# Editing a minibinder against ribonuclease P protein

The target was the ribonuclease P protein component from *Buchnera aphidicola*.

Target sequence: MNKNYFFSKKLRLLNYVDINKVYKNHSFFRIKAFQMIILSRLSYLEYPRLCINISKKYIKLSCDRNRIKRLVRESFRKLQYDLIKMDYIILFTSNISNISNIILNRNLGNLWNYYVFPNY

Starting minibinder: MTLEEFIEKYFNTLEKLSKKAREAYERIKSGEGDRKENLEELEFFATALRIHSAYFADYLKLAQ

Computed backbone of the complex, before any changes:
């Protein structure tokens, strides 16, 4: 059976209750690097889910927010089978709109790798 | 995944991350490569070990 690598609807963390649980309890799973924060929490699902929270106070142009969202989703969907199966929230702590796609993709990969089972 | 398969996956993960961390430390000791980059790599694998250990602990709590 072929694995698909689409950012399918099931990978979207949308439920407010579930999102709030991640915000309230993520203790040992929190990572801050590259002007981004990842919060995560065990969800009991067999696949990871992603919520992207970009504040207009940091990234004012909607085109920049949409570009960043696309890059985050792209990096997440490619790793969906290698990531620990948790609920993930990604936050931004500053304006990173001027960071190139190449550098942002590299930083995202390095950030997700904290949660990735090592390949053999 | 059976509990046994999960436990084996965790120990394999620990072993691999620990090996990578030690490799970074050995480069620091020998002066090989850039010292700052090797320290960052060591910190990365130490943090990854924290993440995976916390996941393992939470998963086992669920399995009880």
């Amino acid at each position: 059976m072929n694995k698909n690598y689409f950012f399918s609807k099931k990978l979207r963390l949308l439920n407010y209750v579930d999102i709030n649980k991640v915000y309230k309890n993520h203790s040992f799973f929190r990572i801050k690097a590259f002007q981004m924060i990842i919060l995560s929490r065990l969800s009991y699902l067999e696949y990871p889910r992603l919520c992207i929270n970009i504040s207009k106070k940091y990234i004012k142009l909607s085109c920049d927010r949409n570009r960043i969202k696309r890059l985050v989703r792209e990096s997440f969907r490619k790793l969906q089978y290698d990531l620990i199966k948790m609920d993930y929230i990604i936050l931004f702590t500053s304006n990173i709109s001027n960071i190139s796609n190449i550098i942002l993709n590299r930083n995202l990969g390095n950030l997700w790798n904290y949660y990735v089972f090592p390949n053999y | 995944m059976t509990l046994e398969e999960f436990i084996e996956k965790y120990f394999n993960t620990l072993e691999k991350l620990s090996k990578k961390a030690r490799e970074a430390y050995e480069r620091i000791k020998s002066g090989e490569g850039d010292r700052k980059e090797n320290l960052e790599e060591l910190e990365f694998f130490a943090t990854a070990l924290r993440i995976h250990s916390a996941y393992f602990a939470d998963y086992l709590k669920l399995a009880q």

All structures and outcomes here are computed predictions, plausible but untested in the lab.

## Round 1: F44M/I51T

On the binder's second helix, Phe44 lay against the target's Asn113 and Tyr114, while Ile51 nestled among target Phe29, Ile31 and Tyr115. Against the parent sequence, here the starting design, F44M/I51T likely lost heavily on binding. No reliable bound structure emerged, and the paired edits left the blame unassigned.

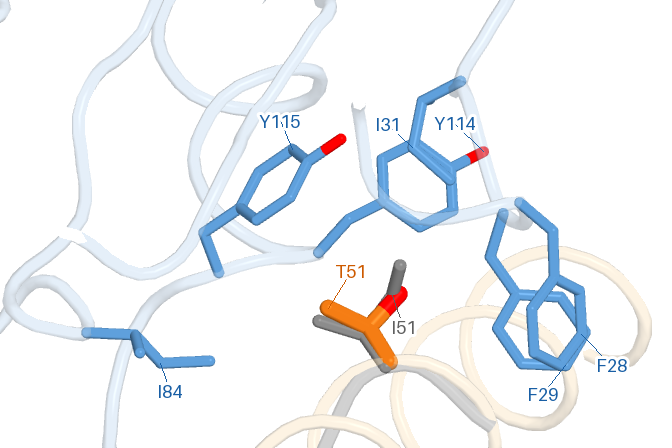
I51T near target Phe29, Ile31 and Tyr115, with the old side chain gray, the new one orange and target residues blue. The close-ups each come from a single predicted structure, whose polar contacts are dashed; a bond that most other predictions lack is treated as absent in the text.

## Round 2: I51G

This edit removed the binder side chain that met target Phe29, Ile31 and Tyr115. It appeared to compromise predicted binding severely, leaving no trustworthy complex. Since glycine and threonine both offer less nonpolar surface than isoleucine, this patch probably needs hydrophobic bulk. Glycine may also have loosened the helix.

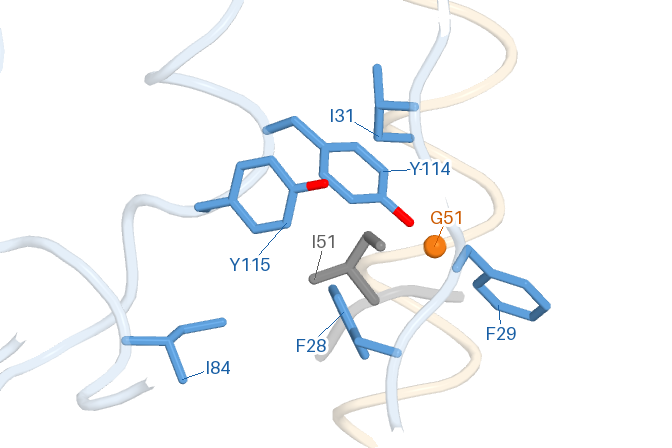
I51G beside target Phe29, Ile31 and Tyr115.

## Round 3: K9D

Lys9, on the binder's first helix, rested against target Phe117. With aspartate there, the variant ranked far below the parent sequence for predicted binding and could not be placed reliably. Aspartate reverses the charge and lacks lysine's long hydrocarbon stem, and either difference could matter beside an aromatic ring.

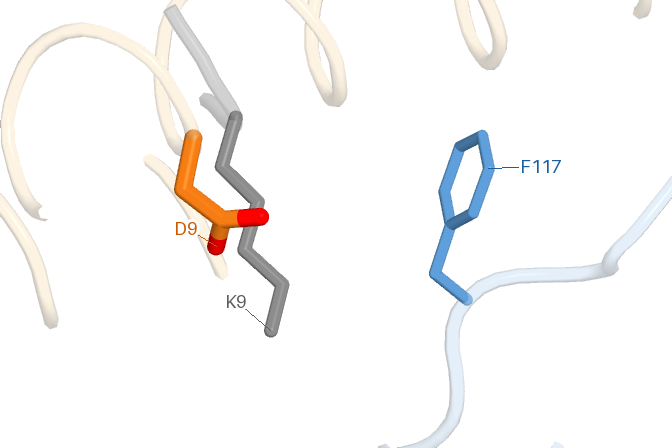
K9D next to target Phe117.

## Round 4: E43D/F44M

The binder's Glu43 only grazed target Tyr114, while its neighbor Phe44 met both Asn113 and Tyr114. With E43D/F44M in place, the target was predicted to be engaged less well than by the parent sequence. Asp43 made no lasting contact, and Met44 kept only Tyr114. Losing the ring's broad face may have hurt, though neither edit was isolated.

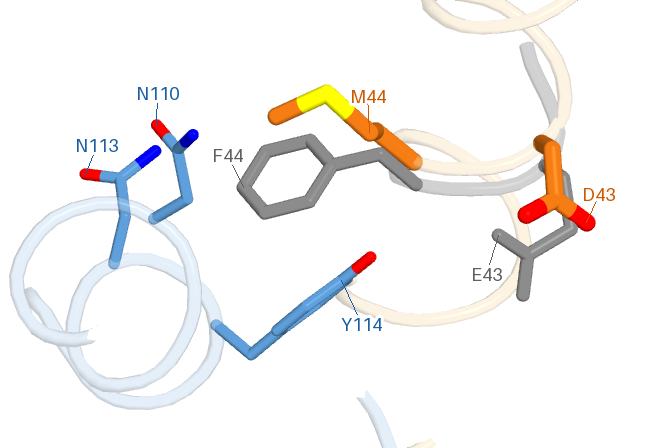
F44M and E43D near target Asn110, Asn113 and Tyr114.

## Round 5: K9F/E43L/F44Y/R50K

These edits replaced the binder's Lys9, beside target Phe117; Glu43 and Phe44, near target Tyr114; and Arg50, which hydrogen-bonded to the backbone of target Phe28. The computed verdict was probably a much worse binder. Without a dependable bound structure, there were no contacts to explain why.

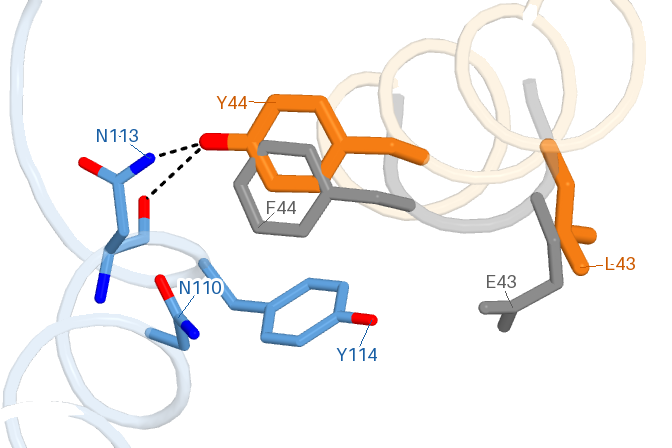
F44Y and E43L near target Asn110, Asn113 and Tyr114.

## Round 6: A48K

Ala48, on the binder's second helix, just brushed target Tyr114. Against the parent sequence, A48K won on predicted binding by a wide margin, and it was carried forward.

Lys48 lay along target Tyr114 and Phe117 and hydrogen-bonded to the backbones of Asn113 and Val116. Binder Asp58 also gained contact with target Leu42. Lysine plausibly suits this spot because its stem can cover aromatic surface while its amino group reaches backbone carbonyls.

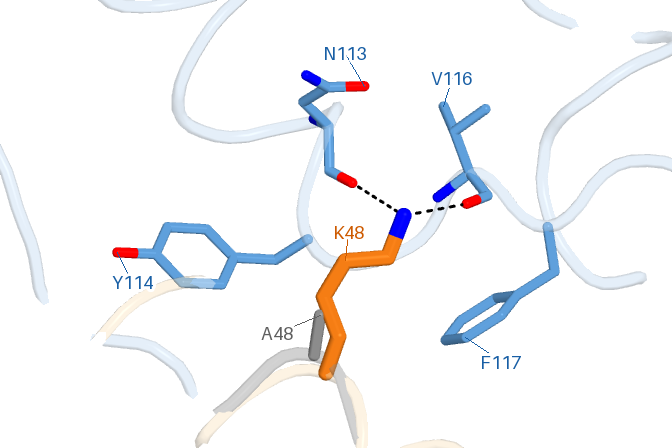
A48K among target Asn113, Tyr114, Val116 and Phe117.

## Round 7: K48Y/H52Y

Tyrosines replaced the binder's Lys48, which bridged the target backbone at Asn113 and Val116, and His52, which touched target Phe117 and hydrogen-bonded to Tyr120. The pair appeared to weaken predicted binding.

Tyr48 kept the Tyr114 contact and the Val116 bond but lost Asn113 and Phe117, while Tyr52 touched only Phe117. The bulkier rings may have been less able to reach those hydrogen-bond partners.

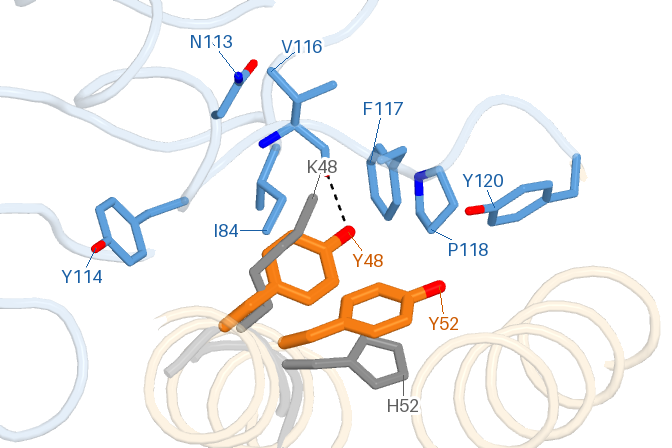
K48Y and H52Y near target Asn113, Tyr114, Val116, Phe117 and Tyr120.

## Round 8: K9R

In the parent sequence, binder Lys9 now touched target Tyr120 and hydrogen-bonded to the backbone of Asn119. The K9R variant ranked about equally for predicted binding, so lysine stayed. Arg9 kept the backbone bond and leaned on Asn119 instead of Tyr120. Set beside K9D, this suggested that length and positive charge matter more than the exact residue.

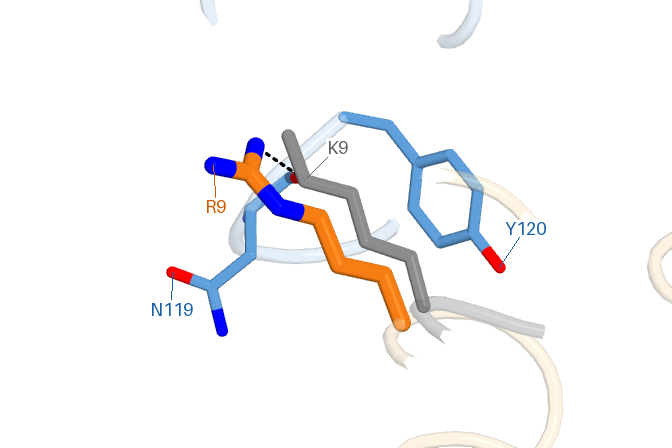
K9R beside target Asn119 and Tyr120.

## Round 9: H52K

Binder His52 sat against target Phe117 and Tyr120, hydrogen-bonding to the latter. With H52K in place, modelled engagement of the target was far poorer than with the parent sequence.

Lys52 bonded to the target backbone at Tyr114 and Val116, and the first helix gained contacts. However, binder Lys48 lost its backbone bonds, and Phe44 lost target Asn113. The neighboring lysines may have competed for the same stretch of backbone.

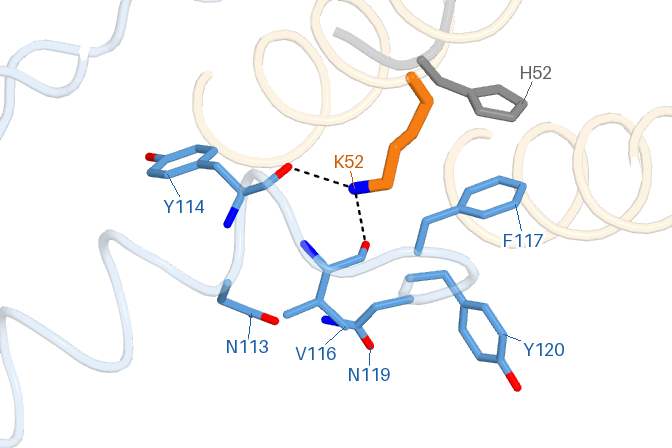
H52K near target Tyr114, Val116, Phe117 and Tyr120.

## Round 10: D34S/Y59R

Asp34 sat in a binder loop with no stable target contact, and Tyr59, on the second helix, skimmed target Leu42. The prediction for D34S/Y59R was a probably better binder, and it became the parent sequence.

Arg59 settled against Leu42 as binder Asp58 lost that contact, while Ser34 stayed unengaged. Arginine is the more visible explanation, but an indirect effect from the loop cannot be excluded.

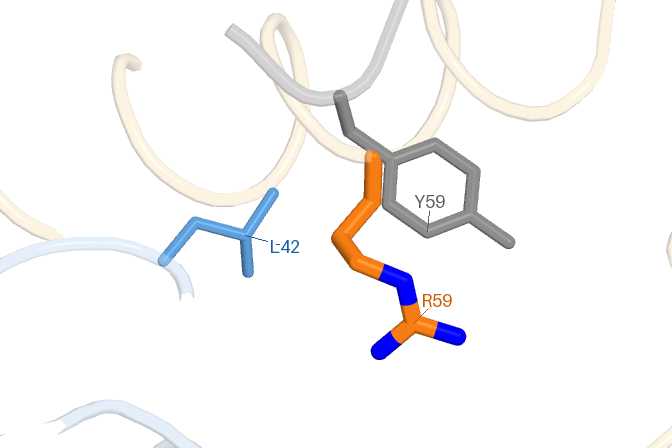
Y59R beside target Leu42.

## Round 11: K20R/T47E

Binder Lys20, on the first helix, had no consistent partner, while Thr47, on the second, rested on target Tyr114. Against the parent sequence, K20R/T47E likely lost on predicted binding.

Arg20 remained free, and Glu47 touched target Ile31 as well as Tyr114. Among other shifts, binder Ile51 lost Tyr114. A carboxylate may be costly to bury against such nonpolar neighbors, although T47E was not tested alone.

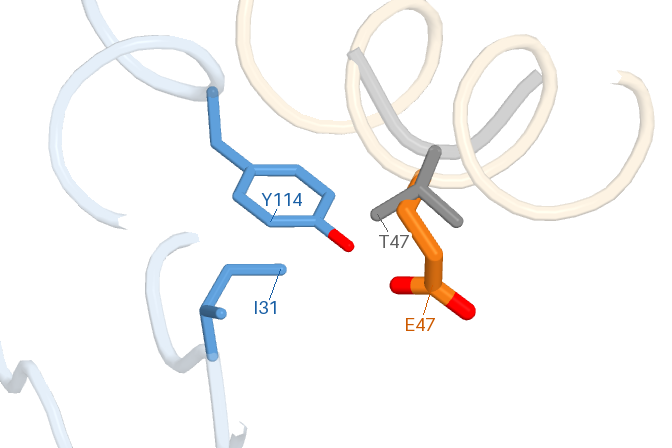
T47E near target Ile31 and Tyr114.

## Round 12: F44W/A54P/Y55F/L62D

Along the binder's second helix, Phe44 met target Asn113 and Tyr114; Ala54 met Phe28 and Phe29; Tyr55 met Phe29, Leu42, Ile84 and Met86; and Leu62 met target Tyr44. Together, the edits appeared to cut predicted binding sharply.

Trp44 and Pro54 retained their partners, Phe55 kept only Ile84 while adding target Asn119, and Asp62 scarcely reached Tyr44. Proline may have distorted the helix, and aspartate is a poor substitute for leucine's greasy surface.

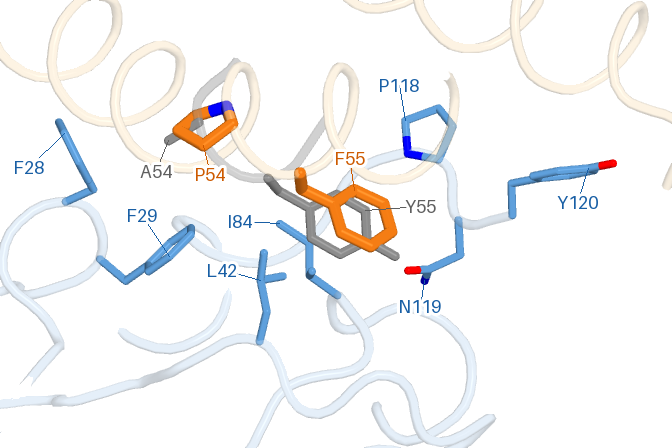
Y55F and A54P near target Phe28, Phe29, Leu42, Ile84 and Asn119.

## Round 13: F44L

This round changed only binder Phe44, the partner of target Asn113 and Tyr114. Compared with the parent sequence, F44L ranked far lower for predicted binding. Like methionine earlier, leucine kept Tyr114 but lost Asn113, and added contacts at binder His52 did not compensate. Hydrophobicity alone seemed insufficient here.

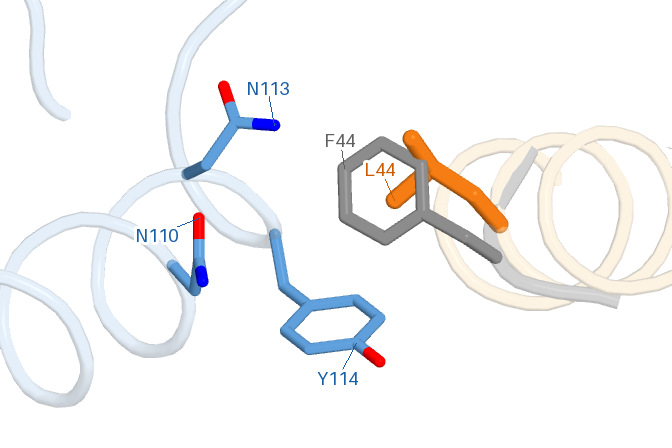
F44L near target Asn110, Asn113 and Tyr114.

## Round 14: F11L/T13A/R50E/D58H

On the binder's first helix, Phe11 had no regular target contact and Thr13 touched target Pro118. On the second, Arg50 bonded to the backbone of target Phe28, and Asp58 grazed target Phe29 and Leu42. With these edits, the target was predicted to be engaged better than by the parent sequence, and all were kept.

His58 lay against Leu42 and hydrogen-bonded to the backbone of target Ser43. Glu50 traded the Phe28 bond for contact with Phe29, Ala13 met both target Phe117 and Pro118, and Leu11 stayed uninvolved. Binder Tyr10 and Lys20 also reached target Phe117 and Tyr120, respectively. The smaller alanine may have let the first helix settle closer, but no single edit can take the credit.

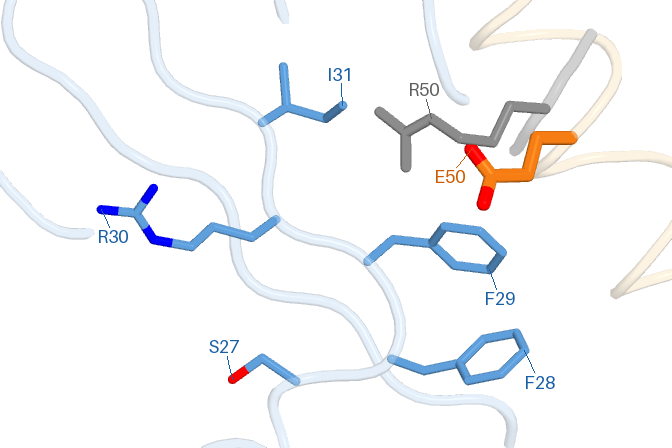
R50E beside target Phe28, Phe29 and Arg30.

## Round 15: F44R

Arginine replaced binder Phe44, which still lay against target Asn113 and Tyr114. The prediction pointed to a much worse binder than the parent sequence. Arg44 held only Tyr114, while binder Lys20 and Glu50 lost target Tyr120 and Phe29. A flexible, charged side chain apparently could not reproduce the ring's fit.

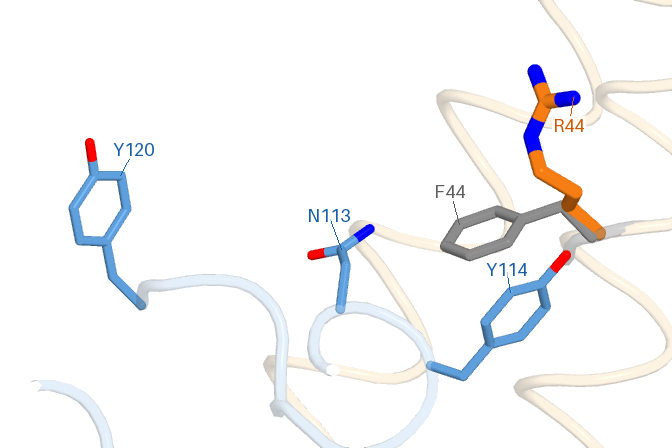
F44R near target Asn113, Tyr114 and Tyr120.

## Round 16: K9E/Y10D/L17Q/A54K

Binder Lys9 and Tyr10 both touched target Phe117, Leu17 met target Pro118 and Tyr120, and Ala54 faced target Phe29. Against the parent sequence, the combination was predicted to lose badly on binding.

Glu9 let go of Phe117, Asp10 hardly reached it, Gln17 kept only Pro118, and Lys54 stayed on Phe29. Binder Arg59 also lost a backbone bond to target Leu45 and a salt bridge to Glu46. Stripping nonpolar surface from the first helix probably contributed, and the acid at position 9 echoed K9D.

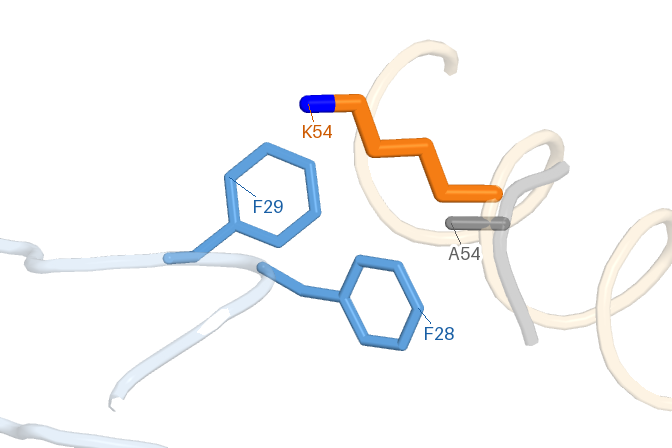
A54K beside target Phe28 and Phe29.

## The final design

The best design came from round 14 and carried F11L/T13A/D34S/A48K/R50E/D58H/Y59R. It ranked far above the start for predicted binding, with a confidently modelled interface.

Final sequence: MTLEEFIEKYLNALEKLSKKAREAYERIKSGEGSRKENLEELEFFATKLEIHSAYFAHRLKLAQ

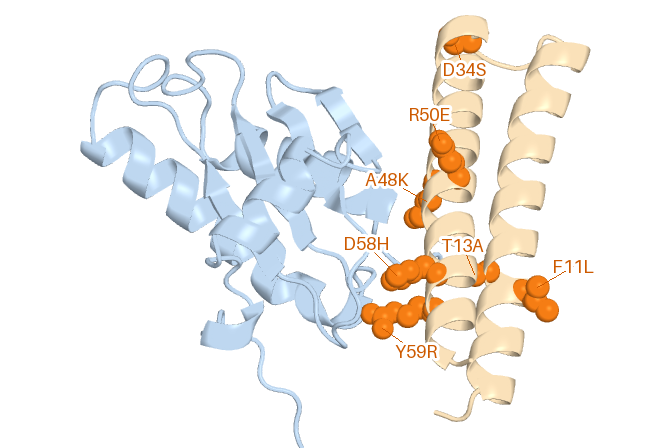
The final complex, with the target pale blue, the binder pale orange and side chains that differ from the start as orange spheres.

## What this target wants

On the binder's second helix, the predictions favor phenylalanine at 44 against target Asn113 and Tyr114, and a bulky hydrophobe such as isoleucine at 51 against Phe29, Ile31 and Tyr115. Lysine at 48, bonding to the target backbone, gave the clearest isolated gain and fared best with histidine at 52.

Support for binder Tyr55, His58, Arg59 and Leu62, which line the target from Leu42 to Glu46, comes only from combined edits. On the first helix, the predictions favor a long, positive residue at 9 and, less certainly, Tyr10, Ala13 and Leu17 against the target's Phe117, Pro118 and Tyr120.

They disfavor nonaromatic residues at binder position 44, small ones at 51, acids at 9 and lysine at 52. Glutamate at 47 and proline at 54 are also suspect, though neither was tested alone.